# Reading an antibody interface on a LexA DNA-binding domain protein

The target is a LexA repressor DNA-binding domain-containing protein from Lederbergia galactosidilytica: MNRSNQGAFKTRNLSWRQKEIILAIKEYVEDNGYPPSYRELTNLVGLKSVSTLAGHLDRLKAKGYVSFMPGLPRTLSLNKEINVE

The starting binder is an antibody Fv: VH: DVQLQESGPSLVKPSQTLSLTCSVTGDSSNFPYVSWIRKFPGNRLEYMGFVFLKRYIYYNPSLKSRISITRDTSKNQYYLDLNSVTTEDTATYYCANRNGEYWGQGTLVTVSA VL: DIVLTQSPATLSVTPGNSVSLSCRASQSVDDQLHWYQQKSHESPRLLIKYASDRASGIPSRFSGSGSGTDFTLSINSVETEDFGMYFCQQDYTILSTFGGGTKLEIK

Predicted starting complex, target first:
Amino acid sequence: MNRSNQGAFKTRNLSWRQKEIILAIKEYVEDNGYPPSYRELTNLVGLKSVSTLAGHLDRLKAKGYVSFMPGLPRTLSLNKEINVE
Amino acid sequence: DVQLQESGPSLVKPSQTLSLTCSVTGDSSNFPYVSWIRKFPGNRLEYMGFVFLKRYIYYNPSLKSRISITRDTSKNQYYLDLNSVTTEDTATYYCANRNGEYWGQGTLVTVSA
Amino acid sequence: DIVLTQSPATLSVTPGNSVSLSCRASQSVDDQLHWYQQKSHESPRLLIKYASDRASGIPSRFSGSGSGTDFTLSINSVETEDFGMYFCQQDYTILSTFGGGTKLEIK
């Protein structure tokens, strides 16, 4: 069935920018053992402001890709995999 | 300010490998995204690929069998290898950052017997 | 691949007049459309990012508009330094693509 990867199928609705954010969180956690701050993540993906990043994270949270605790640093976590192909 | 500069040979023979270096200098404390772009005679621009962060590399599918992009983070250098070149690979080669705010000066590479 | 079609291919204008350059995408790229100027023997220079945001140091006579598939670069009161090639670029997809360019030349 061509829907065996429903989460991966749904990533087709993510822009490349949003996929970059997910990949940057993943790599940062793999390298450091803890998630990036919003400022670190903004710099890693080359966004102009933390506010712009926060808007993307809210959308990704609404779609089930990330979780975080508002106001608490380094609480980002990834909830599902993406397919960048 | 960030500066990019391409370096490498200006003349390459057919069937050889074209090898270029992009050196990144200046305020580069976090420069996670370098792209390679080339401009053919006749003003056509082609996006060749990129390195994103430490481990994400993308190649234009039209070049996938011939292209390699790598990096040395300790030197802030990025490398392009294009194998098995033909005269159709004659172009000006650029490196640039993700947002297109910074481009190298470009280097003309001619592929000729 | 997303194809960007720029028109016209060549635009002749007398300095002081205003022009508009078109870029049309084969499918929606939202606002992920950027404009560059390239003069002979120079590297591309970013003019407009995200369809409408002027890049740092770009004169206010340059402006961009559009979203989705239809985009316009406007130059009010063209100056002699503005002649050259203009390219649009999309980076909505992982494979970024460029338009074929518009040559802006003196009439």
């Amino acid at each position: 069935m061509n829907r065996s990867n429903q989460g991966a199928f749904k990533t087709r609705n993510l822009s490349w920018r949003q996929k970059e954010i997910i990949l940057a969180i993943k790599e940062y956690v793999e390298d450091n053992g803890y998630p990036p701050s919003y400022r670190e993540l903004t710099n890693l993906v080359g966004l102009k402001s933390v506010s712009t990043l926060a808007g993307h994270l809210d959308r990704l949270k609404a779609k089930g890709y990330v979780s975080f605790m508002p106001g608490l640093p380094r609480t980002l976590s990834l909830n599902k995999e993406i397919n960048v192909e | 300010d960030v500066q990019l500069q391409e370096s490498g040979p200006s003349l390459v023979k057919p069937s050889q490998t074209l090898s270029l270096t992009c050196s990144v200098t200046g305020d580069s404390s976090n420069f996670p995204y370098v792209s390679w772009i080339r401009k053919f005679p006749g003003n056509r621009l082609e996006y060749m690929g990129f390195v994103f962060l430490k481990r994400y590399i993308y190649y234009n599918p039209s070049l996938k069998s011939r292209i390699s992009i790598t990096r040395d983070t300790s030197k802030n250098q990025y490398y392009l290898d294009l194998n098995s070149v033909t005269t159709e690979d004659t172009a000006t080669y650029y490196c640039a950052n993700r947002n297109g705010e910074y481009w190298g000066q470009g280097t003309l590479v001619t592929v000729s017997a | 691949d997303i194809v960007l079609t720029q028109s016209p291919a060549t635009l002749s204008v007398t300095p002081g007049n205003s022009v508009s350059l078109s870029c049309r995408a084969s499918q929606s790229v939202d606002d992920q459309l950027h404009w560059y100027q390239q003069k002979s023997h120079e590297s591309p220079r970013l003019l407009i990012k995200y369809a409408s945001d002027r890049a740092s140091g770009i004169p206010s006579r340059f402006s961009g508009s559009g979203s989705g598939t239809d985009f316009t670069l406007s130059i009010n009161s063209v100056e002699t330094e503005d002649f050259g090639m203009y390219f649009c670029q999309q980076d909505y997809t992982i494979l970024s693509t460029f338009g074929g360019g518009t040559k802006l030349e003196i009439k």

The site is largely helical. On the target, Trp16 and Arg17 lie near an acidic stretch of Glu20, Glu27, Glu30 and Asp31, with nonpolar Leu23, Ala24, Leu44 and Val45 alongside. Antibody residues are labelled VH or VL and numbered sequentially along each chain.

All structures here are models, and all binding effects are computed from them, not measured. Each mutant is built on and compared with the reference, the best design so far.

## 1. VH Glu101→Asp

Q: Is VH Glu101→Asp predicted to make a stronger binder than the reference, or a weaker one?

A: A stronger one. Glutamate has no lasting contact, while the shorter aspartate grazes target Lys48. Opposite charges may help, though so faint a touch explains little. This mutant becomes the reference.

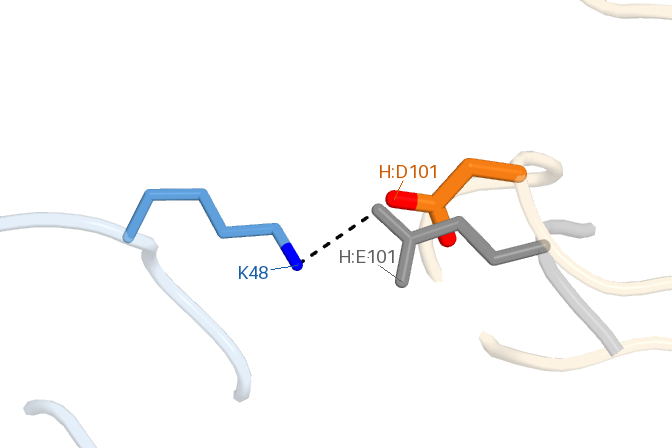
VH Glu101→Asp near target Lys48, with the old side chain gray, the new one orange and target residues blue. In every panel, a dashed line is a polar contact in that particular model; the text counts only contacts that most of the models share.

## 2. VH Arg55→Asn + VH Asp101→Glu

Q: In which direction do these swaps push predicted binding?

A: Downward. In CDR-H2, VH Arg55 forms salt bridges with target Glu27, Glu30 and Asp31, which short, neutral asparagine cannot replace. That probably hurts, but the previous gain is also undone, so the costs cannot be separated. The reference stays.

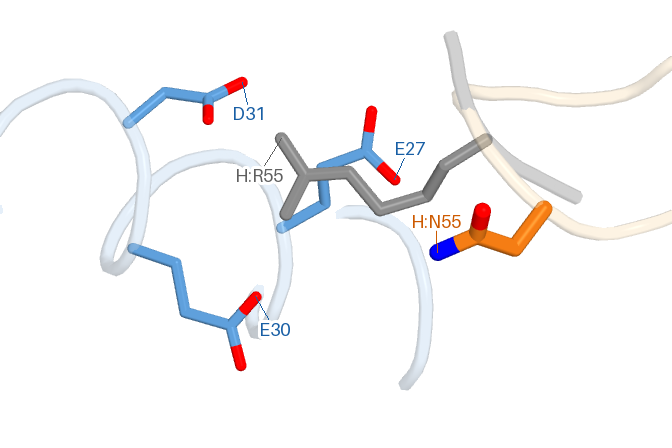
VH Arg55→Asn with target Glu27, Glu30 and Asp31.

## 3. VH Arg98→Gly + VL Thr93→Gly

Q: Is this mutant a worse binder than the reference in the model?

A: Yes, far worse, with no reliable placement on the target. VH Arg98, in CDR-H3, pairs with target Glu20 despite the like charge of target Arg17 nearby. VL Thr93 only brushes target Trp16. The glycines remove that salt bridge and may loosen both loops.

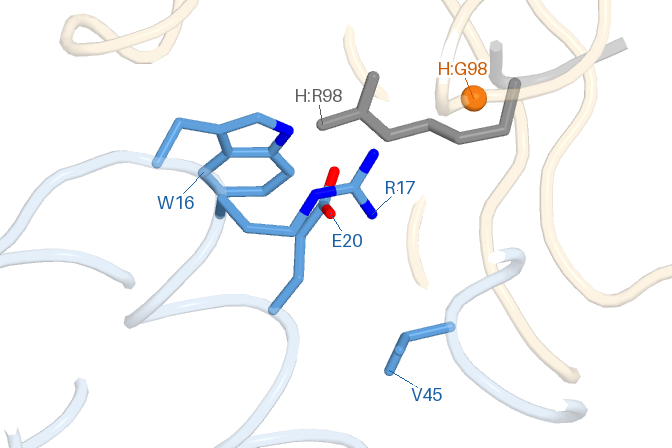
VH Arg98→Gly with target Trp16, Arg17, Glu20 and Val45.

## 4. VH Phe50→Pro + VH Arg98→Ser + VH Asp101→Leu + VL Tyr92→Val

Q: If we introduce these swaps, should we expect improvement?

A: No, expect a steep decline, and the model cannot settle on a complex. The swaps remove the VH Phe50 and VL Tyr92 rings beside target Trp16 and Ser15, along with the charges facing target Glu20 and Lys48. No one loss can be singled out.

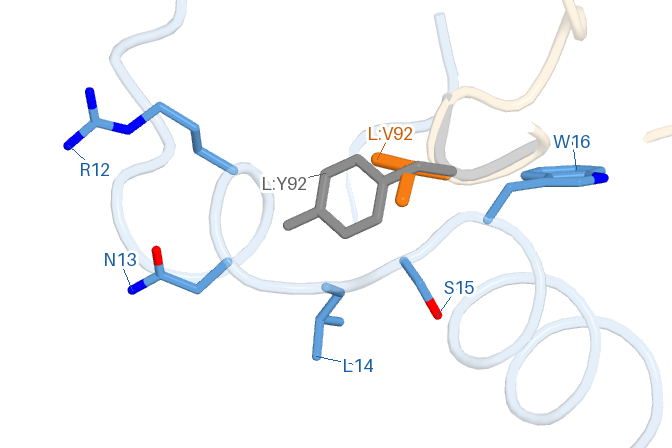
VL Tyr92→Val, laid onto the reference pose, with target residues Arg12 through Trp16.

## 5. VH Phe50→Leu + VH Tyr58→Trp + VH Asn99→Thr + VL Tyr50→Gln

Q: So if we make these swaps, does predicted binding go down?

A: Yes, it drops, and the antibody shifts. VH Trp58 meets target Leu23, whereas tyrosine lay against target Glu85. The other new residues make no stable contact, giving up VH Phe50's packing on target Trp16 and VH Asn99's hydrogen bonds to target Arg17 and Gly46. One new contact seems too little compensation.

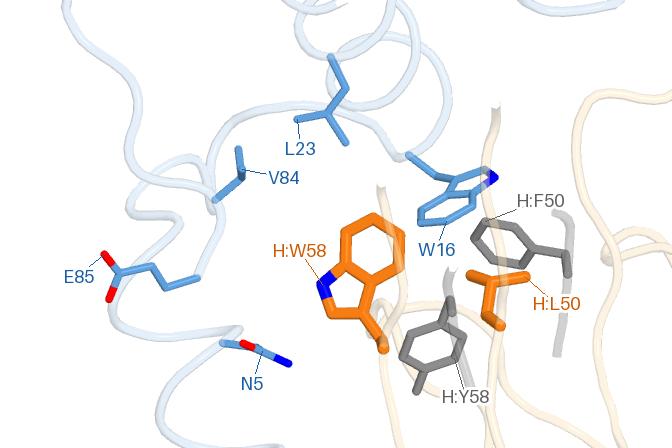
VH Tyr58→Trp + VH Phe50→Leu with target Asn5, Trp16, Leu23, Val84 and Glu85.

## 6. VL Tyr92→Leu

Q: Is the VL Tyr92→Leu mutant predicted to bind more tightly than the reference?

A: No, more weakly. In CDR-L3, tyrosine rests against target Ser15 while its backbone hydrogen-bonds to that of target Trp16. Leucine only skims them. Since a backbone bond disappears with a side-chain swap, the ring probably helps hold the loop in position.

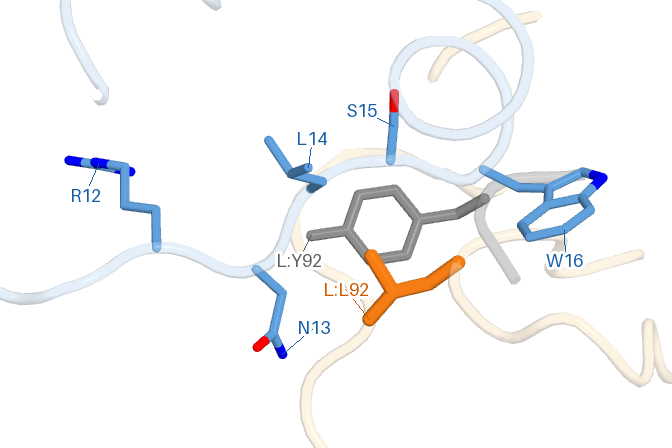
VL Tyr92→Leu with target residues Arg12 through Trp16.

## 7. VH Asn30→Thr + VH Phe52→Leu + VH Asn99→Asp + VL Gln32→His

Q: Does the model call this mutant stronger than the reference, or weaker?

A: Much weaker, with no trustworthy binding arrangement. In the reference, VH Asn30 touches target Asn43, VH Phe52 covers target Glu20 and Leu23, and VH Asn99 and, faintly, VL Gln32 reach target Arg17. Losing the broad ring is a plausible cause, but it is not isolated.

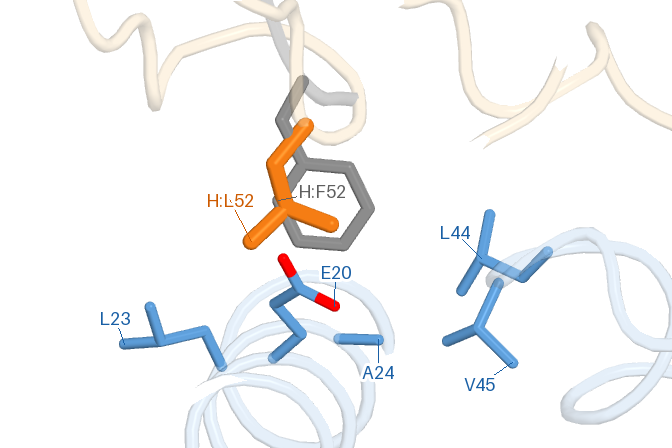
VH Phe52→Leu with target Glu20, Leu23, Ala24, Leu44 and Val45.

## 8. VH Phe50→Leu + VH Tyr56→Glu + VL Tyr92→Ala + VL Ile94→Glu

Q: Which way do these swaps move predicted binding?

A: Sharply downward, leaving the placement uncertain. VH Phe50, VL Tyr92 and VL Ile94 all border target Trp16, so much of its nonpolar surround goes at once. VH Tyr56 lies on target Leu23 and Glu27, where an added acid would probably be repelled.

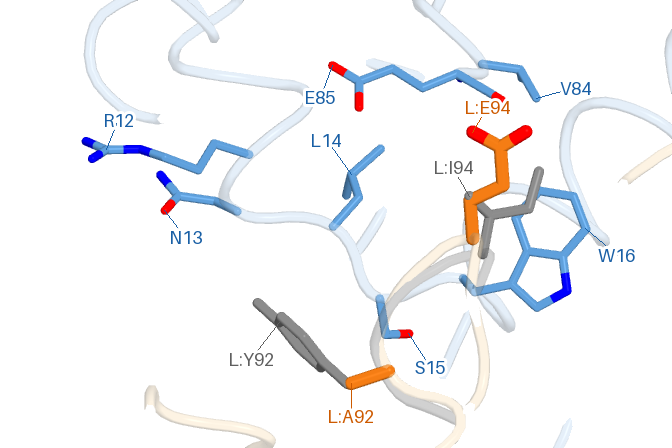
VL Tyr92→Ala + VL Ile94→Glu, laid onto the reference pose, with target Arg12 through Trp16, Val84 and Glu85.

## 9. VH Phe52→Glu

Q: Is the antibody predicted to bind worse after VH Phe52→Glu?

A: Yes, far worse, and no convincing complex emerges. Phenylalanine lies over target Glu20 and Leu23. Glutamate would bring a negative charge up to an acid and a greasy side chain, likely combining repulsion with lost packing.

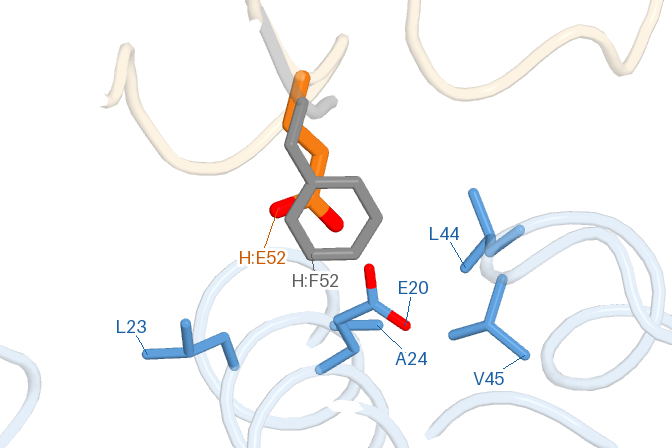
VH Phe52→Glu, laid onto the reference pose, with target Glu20, Leu23, Ala24, Leu44 and Val45.

## 10. VH Phe50→Leu

Q: Should we expect VH Phe50→Leu alone to improve the binder?

A: No, expect a decline. Leucine fails to keep phenylalanine's contact with target Trp16. VH Phe52 picks up that tryptophan, but VH Tyr33 lets go of target Glu20. Being hydrophobic is apparently not enough here without the ring's reach and flat face.

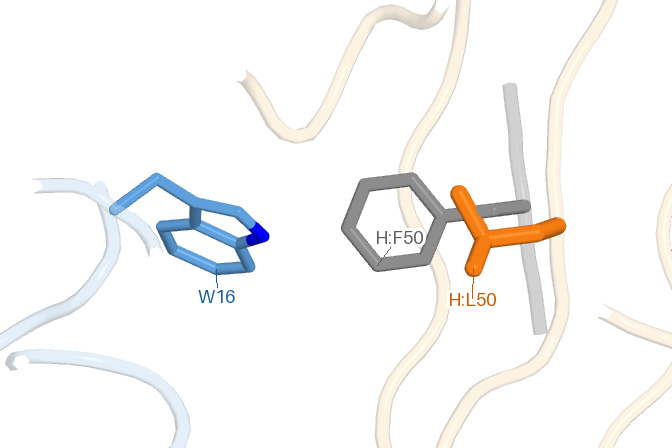
VH Phe50→Leu with target Trp16.

## 11. VH Pro32→Asn

Q: With VH Pro32→Asn, does predicted binding fall?

A: No, it rises. Proline, in CDR-H1, sits against target Val45 and Gly46. Asparagine can donate hydrogen bonds, and it makes one to the backbone of target Leu44. VH Tyr56 gains another to the backbone of target Leu23. These seem to outweigh VH Tyr33's lost contact with target Glu20. This is the new reference.

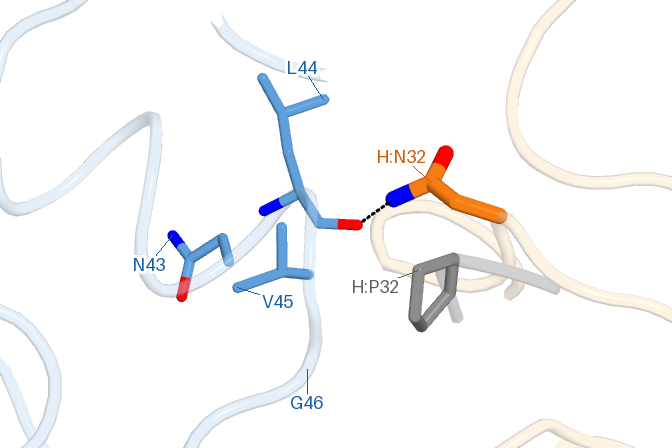
VH Pro32→Asn with target Asn43, Leu44, Val45 and Gly46.

## 12. VH Asn30→Thr + VH Tyr33→Phe + VH Phe52→Lys + VH Ile57→Thr

Q: Does this mutant hold the target more tightly in the model?

A: No, far more weakly, with no dependable fit. Phenylalanine lacks the hydroxyl with which VH Tyr33 can hydrogen-bond to target Trp16. Lysine at VH 52 might seem suited to target Glu20, but it sacrifices the ring. With other swaps alongside, the cause stays open.

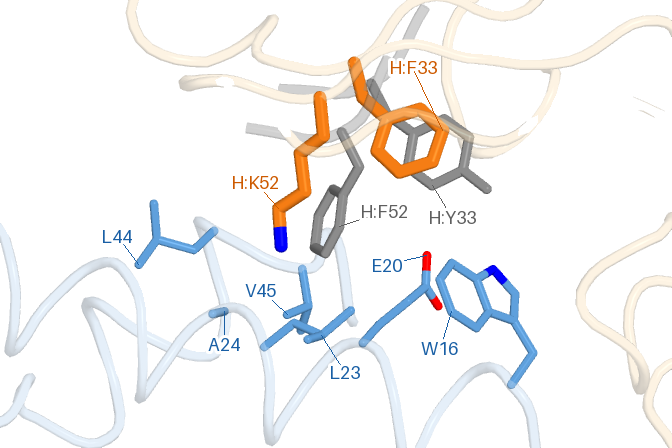
VH Phe52→Lys + VH Tyr33→Phe, laid onto the reference pose, with target Trp16, Glu20, Leu23, Ala24, Leu44 and Val45.

## 13. VH Asn30→Asp + VH Asn32→Val + VH Tyr33→Asn + VH Tyr56→Met

Q: Which describes this mutant's predicted binding, stronger or weaker?

A: Far weaker, and its position is unresolved. VH Asn32, Tyr33 and Tyr56 hydrogen-bond to target Leu44, Trp16 and Leu23, respectively. Valine and methionine have no side-chain donor, and asparagine is much shorter than tyrosine, so those bonds may all fail together.

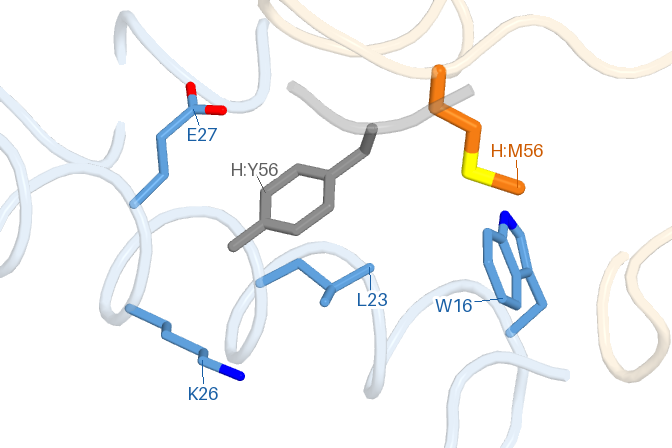
VH Tyr56→Met with target Trp16, Leu23, Lys26 and Glu27.

## 14. VH Leu53→Val

Q: In which direction does VH Leu53→Val push predicted binding?

A: Steeply downward, and the model finds no secure seat for the antibody. Leucine nestles among target Ala24, Glu27 and Leu44. Valine is also nonpolar, but it is shorter and branches nearer the backbone, so it probably cannot fill that space.

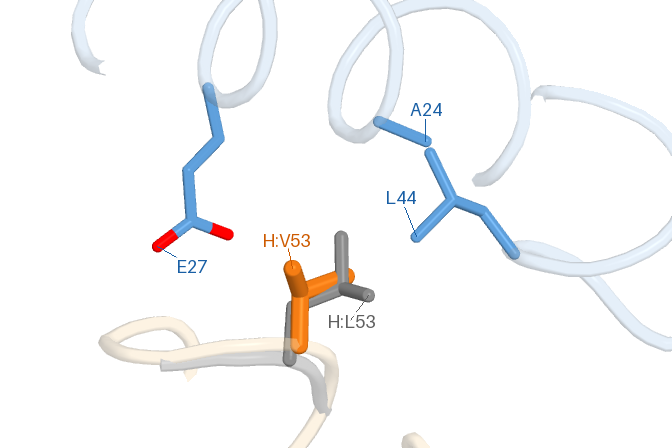
VH Leu53→Val with target Ala24, Glu27 and Leu44.

## 15. VH Tyr58→Gly + VH Asn99→Asp + VL Gln32→His + VL Ile94→Ser

Q: Is this mutant predicted to be a worse binder than the reference?

A: No, a better one, and all its swaps carry forward. VH Asp99 trades asparagine's hydrogen bond to target Gly46 for a salt bridge with target Arg17. VL His32 lightly touches target Ser15, VL Ser94 keeps contact with target Trp16, and VH 58 is disengaged before and after.

The salt bridge is an attractive but unproven explanation. The same aspartate and histidine appear in mutant 7, suggesting that its trouble lies with its other swaps.

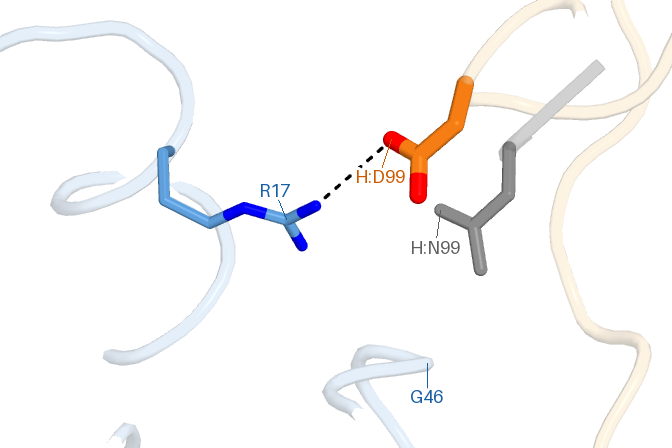
VH Asn99→Asp with target Arg17 and Gly46.

## 16. VH Arg55→Tyr + VH Arg98→Lys

Q: If we introduce these swaps, should we expect improvement?

A: No, expect a large decline, with no credible docking. Tyrosine cannot replace VH Arg55's salt bridges to target Glu27, Glu30 and Asp31. Lysine keeps VH Arg98's charge near target Glu20 but lacks its broad, flat tip. Either swap could be responsible.

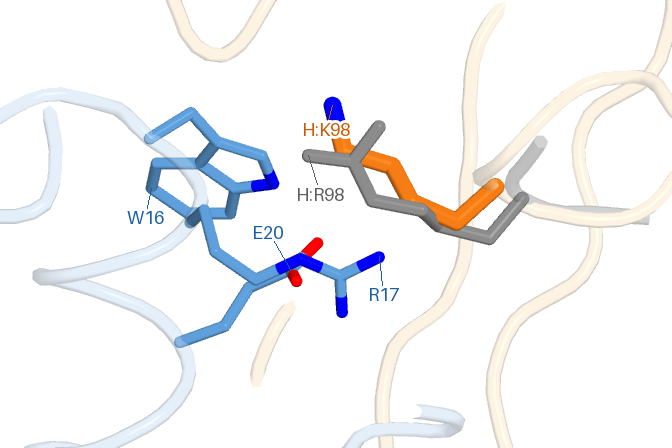
VH Arg98→Lys with target Trp16, Arg17 and Glu20.

## 17. VL Asp53→Thr + VL Ser96→Phe

Q: So with these swaps, does predicted binding go down?

A: No, it goes up, and both are kept. Serine at VL 96 has no persistent contact, whereas phenylalanine presses against target Trp16. VH Arg98 also regains packing against target Glu20. VL 53 stays clear of the target before and after, so the ring is the likelier contributor, though it is not tested alone.

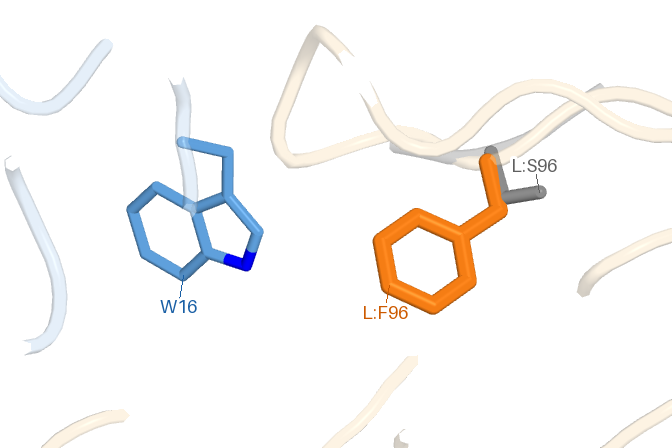
VL Ser96→Phe with target Trp16.

## What this target wants

Mutant 17 is the best design overall, with a confidently modelled interface and far better predicted binding than the start. It carries VH Pro32→Asn + Tyr58→Gly + Asn99→Asp + Glu101→Asp and VL Gln32→His + Asp53→Thr + Ile94→Ser + Ser96→Phe.

Its sequence is: VH: DVQLQESGPSLVKPSQTLSLTCSVTGDSSNFNYVSWIRKFPGNRLEYMGFVFLKRYIGYNPSLKSRISITRDTSKNQYYLDLNSVTTEDTATYYCANRDGDYWGQGTLVTVSA VL: DIVLTQSPATLSVTPGNSVSLSCRASQSVDDHLHWYQQKSHESPRLLIKYASTRASGIPSRFSGSGSGTDFTLSINSVETEDFGMYFCQQDYTSLFTFGGGTKLEIK

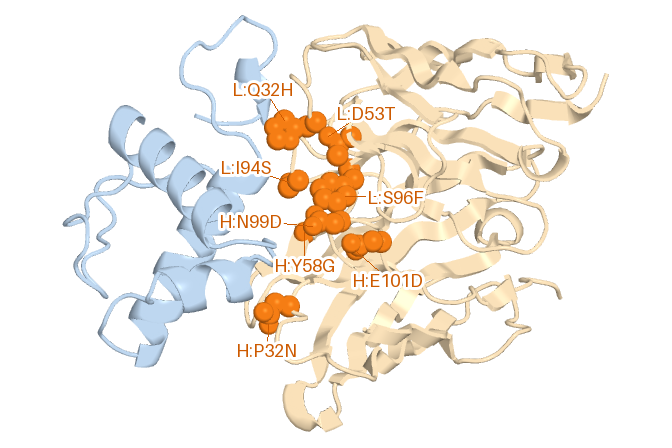
The final complex, with the target pale blue, the binder pale orange and side chains that differ from the start as orange spheres.

The predictions favor aromatic side chains around target Trp16. Single swaps support VH Phe50 and VL Tyr92, while VH Tyr33 and VL Phe96 complete the surround. Along the helix, they favor a ring at VH 52 over target Glu20, leucine at VH 53 among target Ala24, Glu27 and Leu44, and hydrogen-bond donors at VH 32 and 56 for the target's backbone.

They also favor matched charges, mostly on the evidence of combined swaps: VH Lys54 and Arg55 facing the target's Glu27, Glu30 and Asp31 patch, VH Arg98 at target Glu20, and VH Asp99 at target Arg17.

The models argue against trading the rings at VH 50 or VL 92 for leucine, shortening VH Leu53, or placing an acid at VH 52. Every mutant that replaces VH Arg55 or Arg98 also fares worse in the predictions, so both are best left in place.